# Designing a nanobody against a hemerythrin-like protein

The target is a hemerythrin-like metal-binding domain protein from Noviherbaspirillum.

Target sequence: MCITLTPDSTTLGIAFMDDAHDALHRKLDQFSALSDDAFASAFEELIENVRAHFAEEEQAMQAIDFAGTSCHRGQHVQALSALHHALQRIREGAIAEGREVIGLFSQWLNFHIGSMDAMLALVMRDVQAEKASCVAA

Starting nanobody, numbered sequentially along the chain: QVQLVESGGGLVQPGGSLRLSCAASGSGVLIAIMGWYRQAPGEQRESVASMSSSGIIYYADSVKGRFTISRDNAKNTVALQMNSLKPEDTAVYYCHALAISPSTFPYYWGQGTQVTVSS

Here is the predicted structure of the unmutated complex.
Amino acid sequence: MCITLTPDSTTLGIAFMDDAHDALHRKLDQFSALSDDAFASAFEELIENVRAHFAEEEQAMQAIDFAGTSCHRGQHVQALSALHHALQRIREGAIAEGREVIGLFSQWLNFHIGSMDAMLALVMRDVQAEKASCVAA
Amino acid sequence: QVQLVESGGGLVQPGGSLRLSCAASGSGVLIAIMGWYRQAPGEQRESVASMSSSGIIYYADSVKGRFTISRDNAKNTVALQMNSLKPEDTAVYYCHALAISPSTFPYYWGQGTQVTVSS
């Protein structure tokens, strides 16, 4: 069973995470203006951007031996699997459904950032502070 | 965790009708999209119809005009009214749903219900 926290802020104070989250939000906002013809390939690009960001987070978790890795990665796997299936639905012709999925994914991503990513960022900042303390000695 | 339970399958003659039903259960989730796939022996699953909680509907070309999807959002149930059934509609029909919560964003599948159209 995974435990989720719901913090008050989406800005985490870890540059690579904040930059990637900003880029993902900008890409998600662009979908409302896309034609049906452009929708599937833009959705495929979104999936790659999401995959790449999740891989960066997973590398960071590995580097600090993060205790929450299993639950955090589990959410990444589920979300990527759902996005790949949604792309299949879009290519089958369910484009209006695909537009709804963009909004739903954006909603979920905000919760994921405010819970799983926030917990990771908190631990990462503690590790950075400990290293800085040791170097000063 | 979401569970999907299908019912209403069976044996019917060509030209006949069946009504499939699927109920979604799970606490703390929004069942955002519900629908149906089907799989005949030796074939890949194919999309049949779907309906979102906001009323967005999709039908595969092969079933347009013969099948009607409907949804009761309060009960999280979806139904598929299948009219003018043909032997090529013979398949296992799977309920399918996208469920959303703060911790999950997955698609779920039911166990399937057999529809057989034969003379």
């Amino acid at each position: 069973m995974c435990i989720t926290l719901t913090p008050d802020s989406t800005t985490l104070g870890i540059a690579f995470m904040d930059d990637a989250h900003d880029a993902l939000h900008r890409k998600l906002d662009q979908f409302s203006a896309l034609s049906d013809d452009a929708f599937a390939s833009a959705f495929e690009e979104l999936i790659e951007n999401v995959r790449a960001h999740f891989a960066e987070e997973e590398q960071a978790m590995q580097a600090i031996d993060f205790a929450g890795t299993s639950c955090h990665r589990g959410q990444h796997v589920q979300a990527l699997s759902a996005l790949h299936h949604a792309l299949q639905r879009i290519r089958e012709g369910a484009i209006a459904e695909g537009r709804e999925v963009i909004g739903l994914f954006s909603q979920w991503l905000n919760f994921h950032i405010g819970s799983m990513d926030a917990m990771l960022a908190l631990v990462m900042r503690d590790v950075q502070a400990e290293k800085a303390s040791c170097v000063a000695a | 965790q979401v569970q999907l339970v299908e019912s209403g399958g069976g044996l019917v003659q060509p030209g006949g009708s069946l009504r499939l039903s699927c109920a979604a259960s799970g606490s703390g989730v929004l069942i955002a999209i519900m629908g149906w796939y089907r799989q005949a022996p030796g074939e890949q699953r194919e999309s049949v119809a779907s309906m979102s909680s906001s009323g967005i509907i999709y039908y595969a070309d092969s079933v347009k005009g013969r099948f009607t999807i409907s949804r009761d959002n309060a009960k999280n149930t979806v139904a598929l009214q299948m009219n003018s059934l043909k032997p090529e509609d013979t398949a296992v029909y799977y309920c399918h749903a996208l469920a959303i919560s703060p911790s999950t964003f997955p698609y779920y599948w039911g166990q399937g219900t057999q529809v057989t159209v034969s003379s």

All structures, and every gain, loss or neutral effect described here, are computed estimates rather than measurements.

1. What does A32W do in the binder's CDR1 loop? Prediction: the modelled interaction gets much weaker. Ala32 rests against target Leu104, and with tryptophan there the nanobody cannot be placed reliably. The large ring probably needs more room than the site offers.

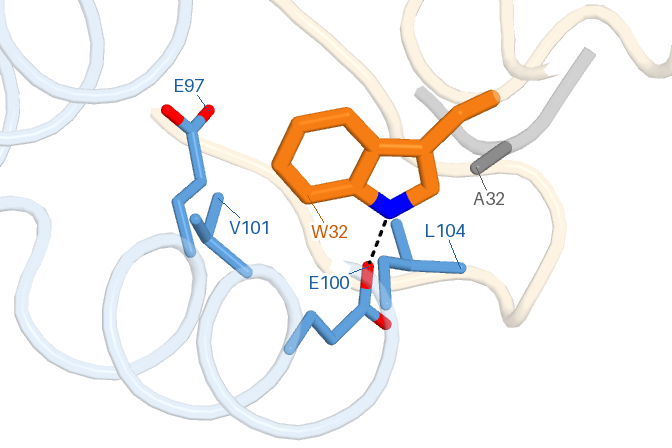
A32W near target Glu97, Glu100, Val101 and Leu104, with the old side chain gray, the new one orange and target residues blue. These views use one predicted model apiece and draw its polar contacts as dashes; a bond that most other predictions lack is treated as absent in the text.

2. How does S50D+S103F+Y107W, spanning CDR2 and CDR3, fare? Prediction: a far weaker modelled interaction. In the incumbent, still the starting design, Ser50 hydrogen-bonds to target Arg89 and Glu97, the Ser103 backbone bonds to target Gln75, and Tyr107 lies against target Ala82 and His85. The variant has no dependable arrangement. Asp50 might repel target Glu97, but no single replacement can be blamed.

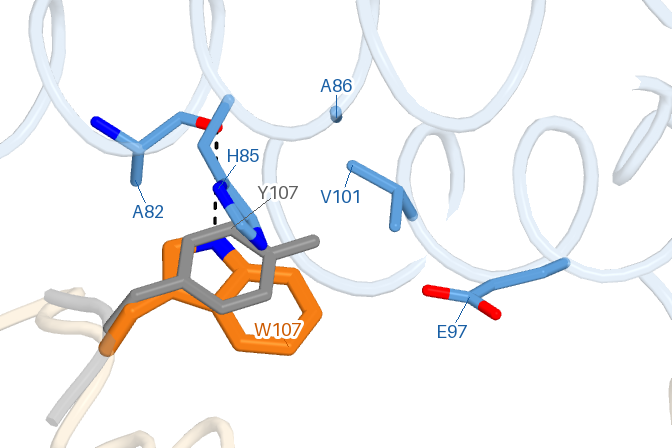
Y107W beside target Ala82, His85 and Ala86.

3. What follows from Y107V in CDR3? Prediction: the modelled interaction weakens sharply. Tyrosine offers a broad ring to target Ala82 and His85, which the shorter valine presumably cannot match. The variant's placement is too uncertain to show new contacts.

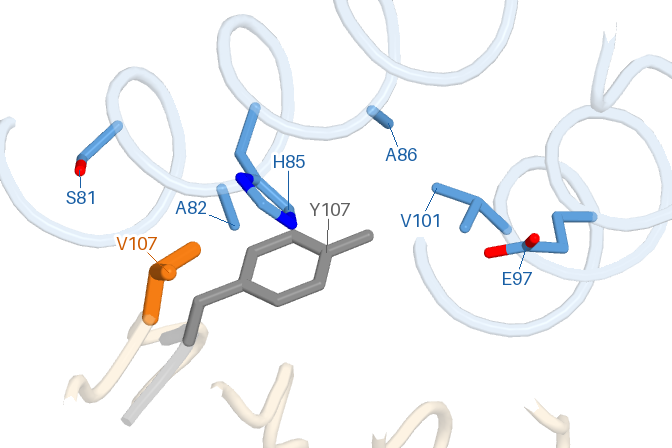
Y107V with target Ser81, Ala82, His85 and Ala86.

4. What about F105L, also in CDR3? Prediction: the modelled interaction becomes much weaker. The binder's Phe105 sits in a hydrophobic patch formed by the target's Ala79, Ala82, Leu104, Phe105 and Trp108. Leucine may fit less well in this version of the loop, though there is no trustworthy structure to check.

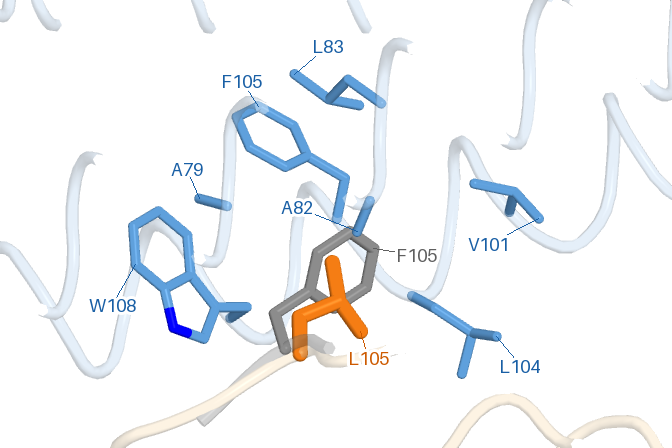
F105L among target Ala79, Ala82, Leu104, Phe105 and Trp108.

5. Where does Y58D+F105M+Y107Q, in CDR2 and CDR3, lead? Prediction: to a much weaker modelled interaction. Tyr58 hydrogen-bonds to the backbone of target Glu92 and covers the target's loop residues Gly93 and Ala94. Asp58 keeps only Ala94 and adds a salt bridge to target Arg89. Met105 retains the hydrophobic patch apart from target Ala79, while Gln107 keeps target His85 but trades Ala82 for hydrogen bonds to Ser81. The new polar contacts apparently cannot make up for the lost aromatic rings.

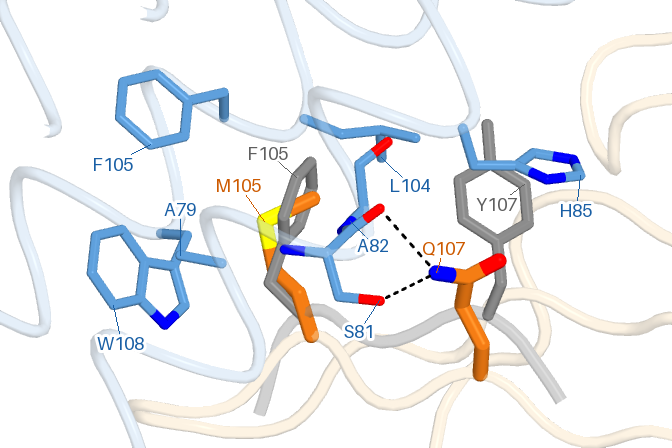
F105M+Y107Q facing target Ser81, Ala82, His85, Phe105 and Trp108.

6. How does CDR1 respond to A32V? Prediction: the modelled interaction is far weaker. Alanine's contact with target Leu104 gives way to an uncertain placement. Since valine and tryptophan both do this, the position seems to have little spare room.

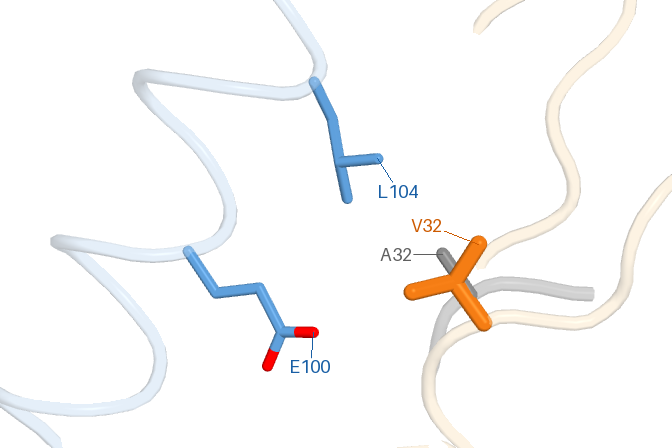
A32V next to target Glu100 and Leu104.

7. What is the effect of Y107D? Prediction: a large weakening of the modelled interaction. A short, charged side chain replaces the ring against target Ala82 and His85, and no reliable complex emerges. Aspartate is costly to bury and probably covers this helix poorly.

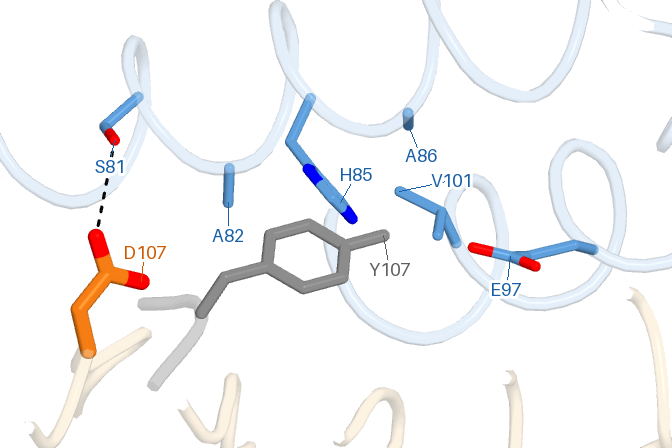
Y107D near target Ala82, His85 and Glu97.

8. What does I56T do in CDR2? Prediction: the modelled interaction gets stronger, and this variant becomes the incumbent. Ile56 leans on target Ala96 and Glu100. Thr56 keeps the Ala96 contact and hydrogen-bonds to Glu100, so its methyl and hydroxyl groups appear to suit this partly nonpolar, partly charged spot. Elsewhere, the backbone of binder Phe105 gains a hydrogen bond to target Gln78.

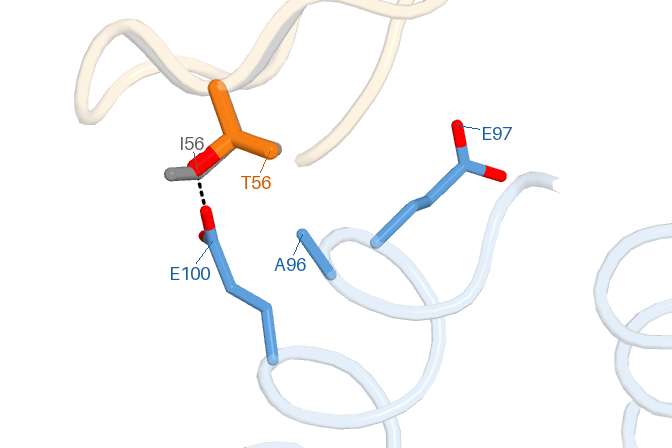
I56T with target Ala96, Glu97 and Glu100.

9. With Thr56 carried forward, how does S52R+T104P+Y107R fare? Prediction: the modelled interaction weakens greatly. In the incumbent, CDR2's Ser52 hydrogen-bonds to target Glu100, CDR3's Thr104 grazes target Gln78 and Trp108, and Tyr107 meets target Ala82 and His85. The variant cannot be positioned with confidence. Long arginines could crowd the interface, or proline could distort the loop, but these effects cannot be separated.

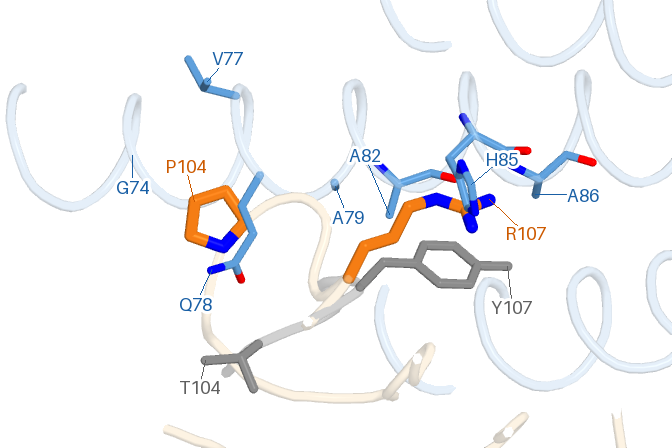
Y107R+T104P overlaid on the earlier design's pose, near target Gln78, Ala82 and His85.

10. What does Y107V do now that Thr56 is present? Prediction: the modelled interaction is again much weaker. Val107 still reaches target Ala82 and His85, but target Gln78 loses its hydrogen bond to the backbone of binder Phe105 and its contact with binder Pro106. Tyrosine may therefore help position the neighbouring loop residues.

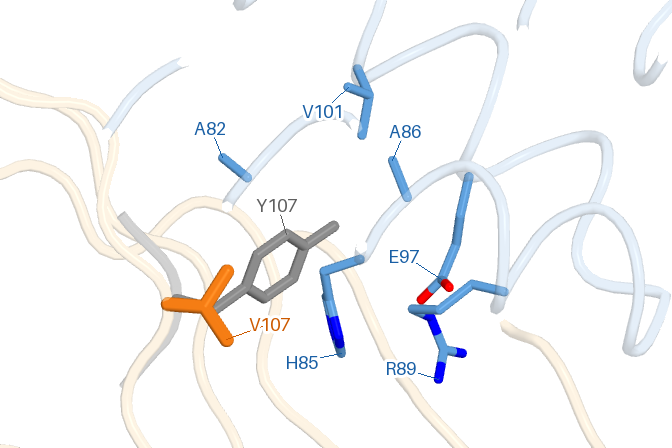
Y107V beside target Ala82, His85, Ala86 and Arg89.

11. What comes of T104S+F105L+P106G in CDR3? Prediction: a stronger modelled interaction, making this the incumbent. Ser104, like threonine, only brushes target Gln78 and Trp108. Leu105 keeps the target's Ala82, Phe105 and Trp108, but loses target Leu104 and the backbone bond to Gln78. Gly106 merely skims target Gln78, where proline rests more fully.

Elsewhere, binder Ile100 now reaches target Trp108, binder Tyr107 reaches target Ala86, and binder Tyr108 hydrogen-bonds to target Gln78. F105L alone is harmful in the starting design, so context appears to matter. Glycine's flexibility may let the loop settle differently around leucine.

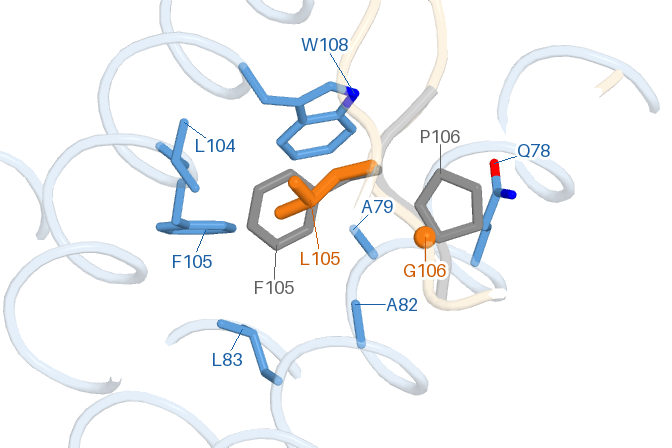
F105L+P106G among target Gln78, Ala82, Phe105 and Trp108.

12. What happens with S104T, which restores the original residue? Prediction: the modelled interaction is essentially unchanged, and the incumbent keeps Ser104. Either side chain makes only glancing contact with target Gln78 and Trp108. The preceding gain thus probably comes from the replacements at binder positions 105 and 106, in unknown shares.

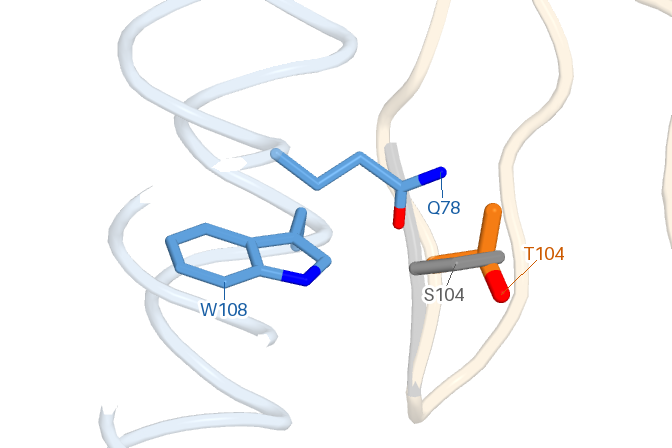
S104T near target Gln78 and Trp108.

13. How does Y58H+S104G+Y107S compare with the incumbent? Prediction: its modelled interaction is far weaker. His58 hydrogen-bonds to target Arg89 and keeps Ala94, but gives up Glu92 and Gly93. Gly104 stays peripheral, and Ser107 scarcely meets the helix that tyrosine covers. Binder His96 and Leu98 gain contacts, while Thr56 loses target Ala96. Removing both tyrosines is a plausible cause, although neither change is isolated.

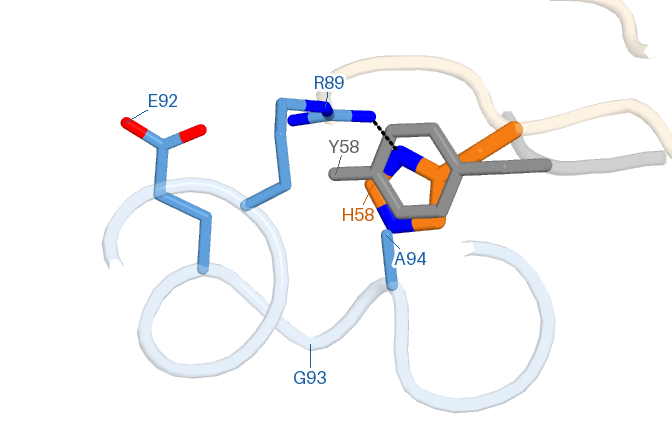
Y58H with target Arg89, Glu92, Gly93 and Ala94.

14. And S52L+P102S+Y107R? Prediction: the modelled interaction gets much weaker. Leu52 lies against target Ala96, Glu97 and Glu100 without serine's hydrogen bond. Ser102 loses proline's contact with target Phe111. Arg107 keeps target Ala82 and His85 and hydrogen-bonds to the latter, but loses Ala86.

Binder Ser50 and Ser54 also lose their bonds to target Arg89 and Glu100, respectively. New contacts from binder Leu30, Ser53 and Leu98 seem not to compensate, and the disturbed CDR2 network may be part of the cost.

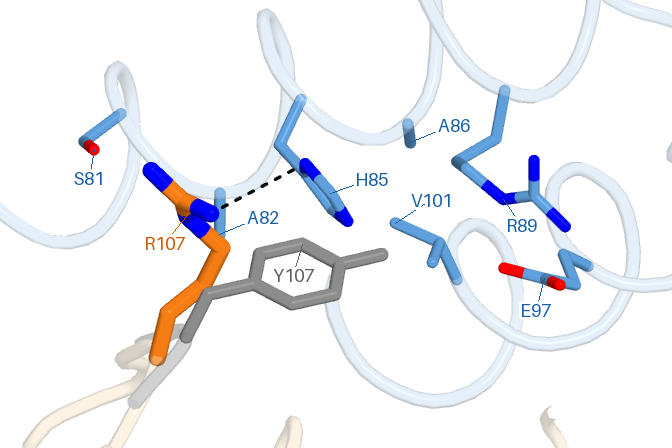
Y107R near target Ala82, His85, Ala86 and Arg89.

15. What does Y108S do at the end of CDR3? Prediction: the modelled interaction stays about level, and the incumbent retains Tyr108. Serine makes no lasting target contact, so the hydrogen bond to target Gln78 disappears, as does the contact between binder Tyr107 and target Ala86. Neither appears essential.

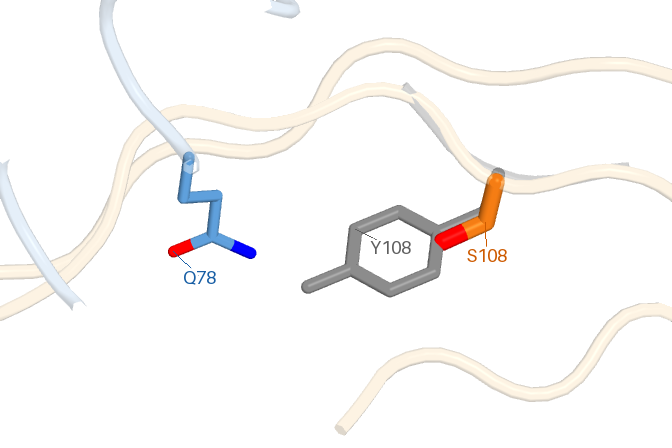
Y108S beside target Gln78.

16. What is the result of P102A in CDR3? Prediction: the modelled interaction gets weaker. Pro102 sits against the ring of target Phe111, which alanine hardly reaches. Proline probably contributes nonpolar surface and may also stiffen the loop.

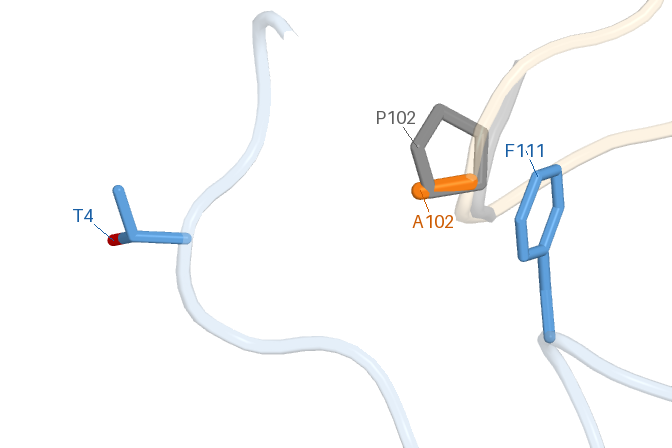
P102A with target Thr4 and Phe111.

The best design overall is variant 11, which carries I56T+T104S+F105L+P106G. Its modelled interaction is much stronger than the starting design's, and its interface is predicted with confidence.

Final sequence: QVQLVESGGGLVQPGGSLRLSCAASGSGVLIAIMGWYRQAPGEQRESVASMSSSGTIYYADSVKGRFTISRDNAKNTVALQMNSLKPEDTAVYYCHALAISPSSLGYYWGQGTQVTVSS

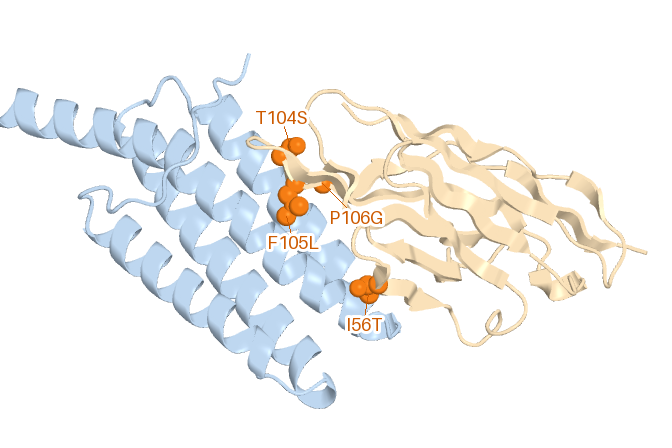
The whole final complex, with the target pale blue, the binder pale orange and side chains that differ from the start as orange spheres.

Against this target, the predictions favor small hydroxyl-bearing side chains in CDR2: Ser50 facing target Arg89 and Glu97, and Ser52, Ser54 and Thr56 around target Glu100. Of these, only Thr56 is tested alone. Binder Tyr58 appears to suit the target loop at Gly93 and Ala94, though it is replaced only in combinations. Framework Tyr37, Ser47 and Trp109 meet the target's His85 and Arg89 region and are never varied.

In CDR3, the predictions favor Tyr107 against target Ala82 and His85, Pro102 against target Phe111, and a hydrophobic residue at 105: phenylalanine in the original loop or, better, leucine accompanied by Gly106. Binder position 104 accepts serine or threonine, and 108 accepts tyrosine or serine. The predictions argue against enlarging Ala32, replacing Tyr107, trimming Pro102, or giving up several aromatic contacts for new polar ones.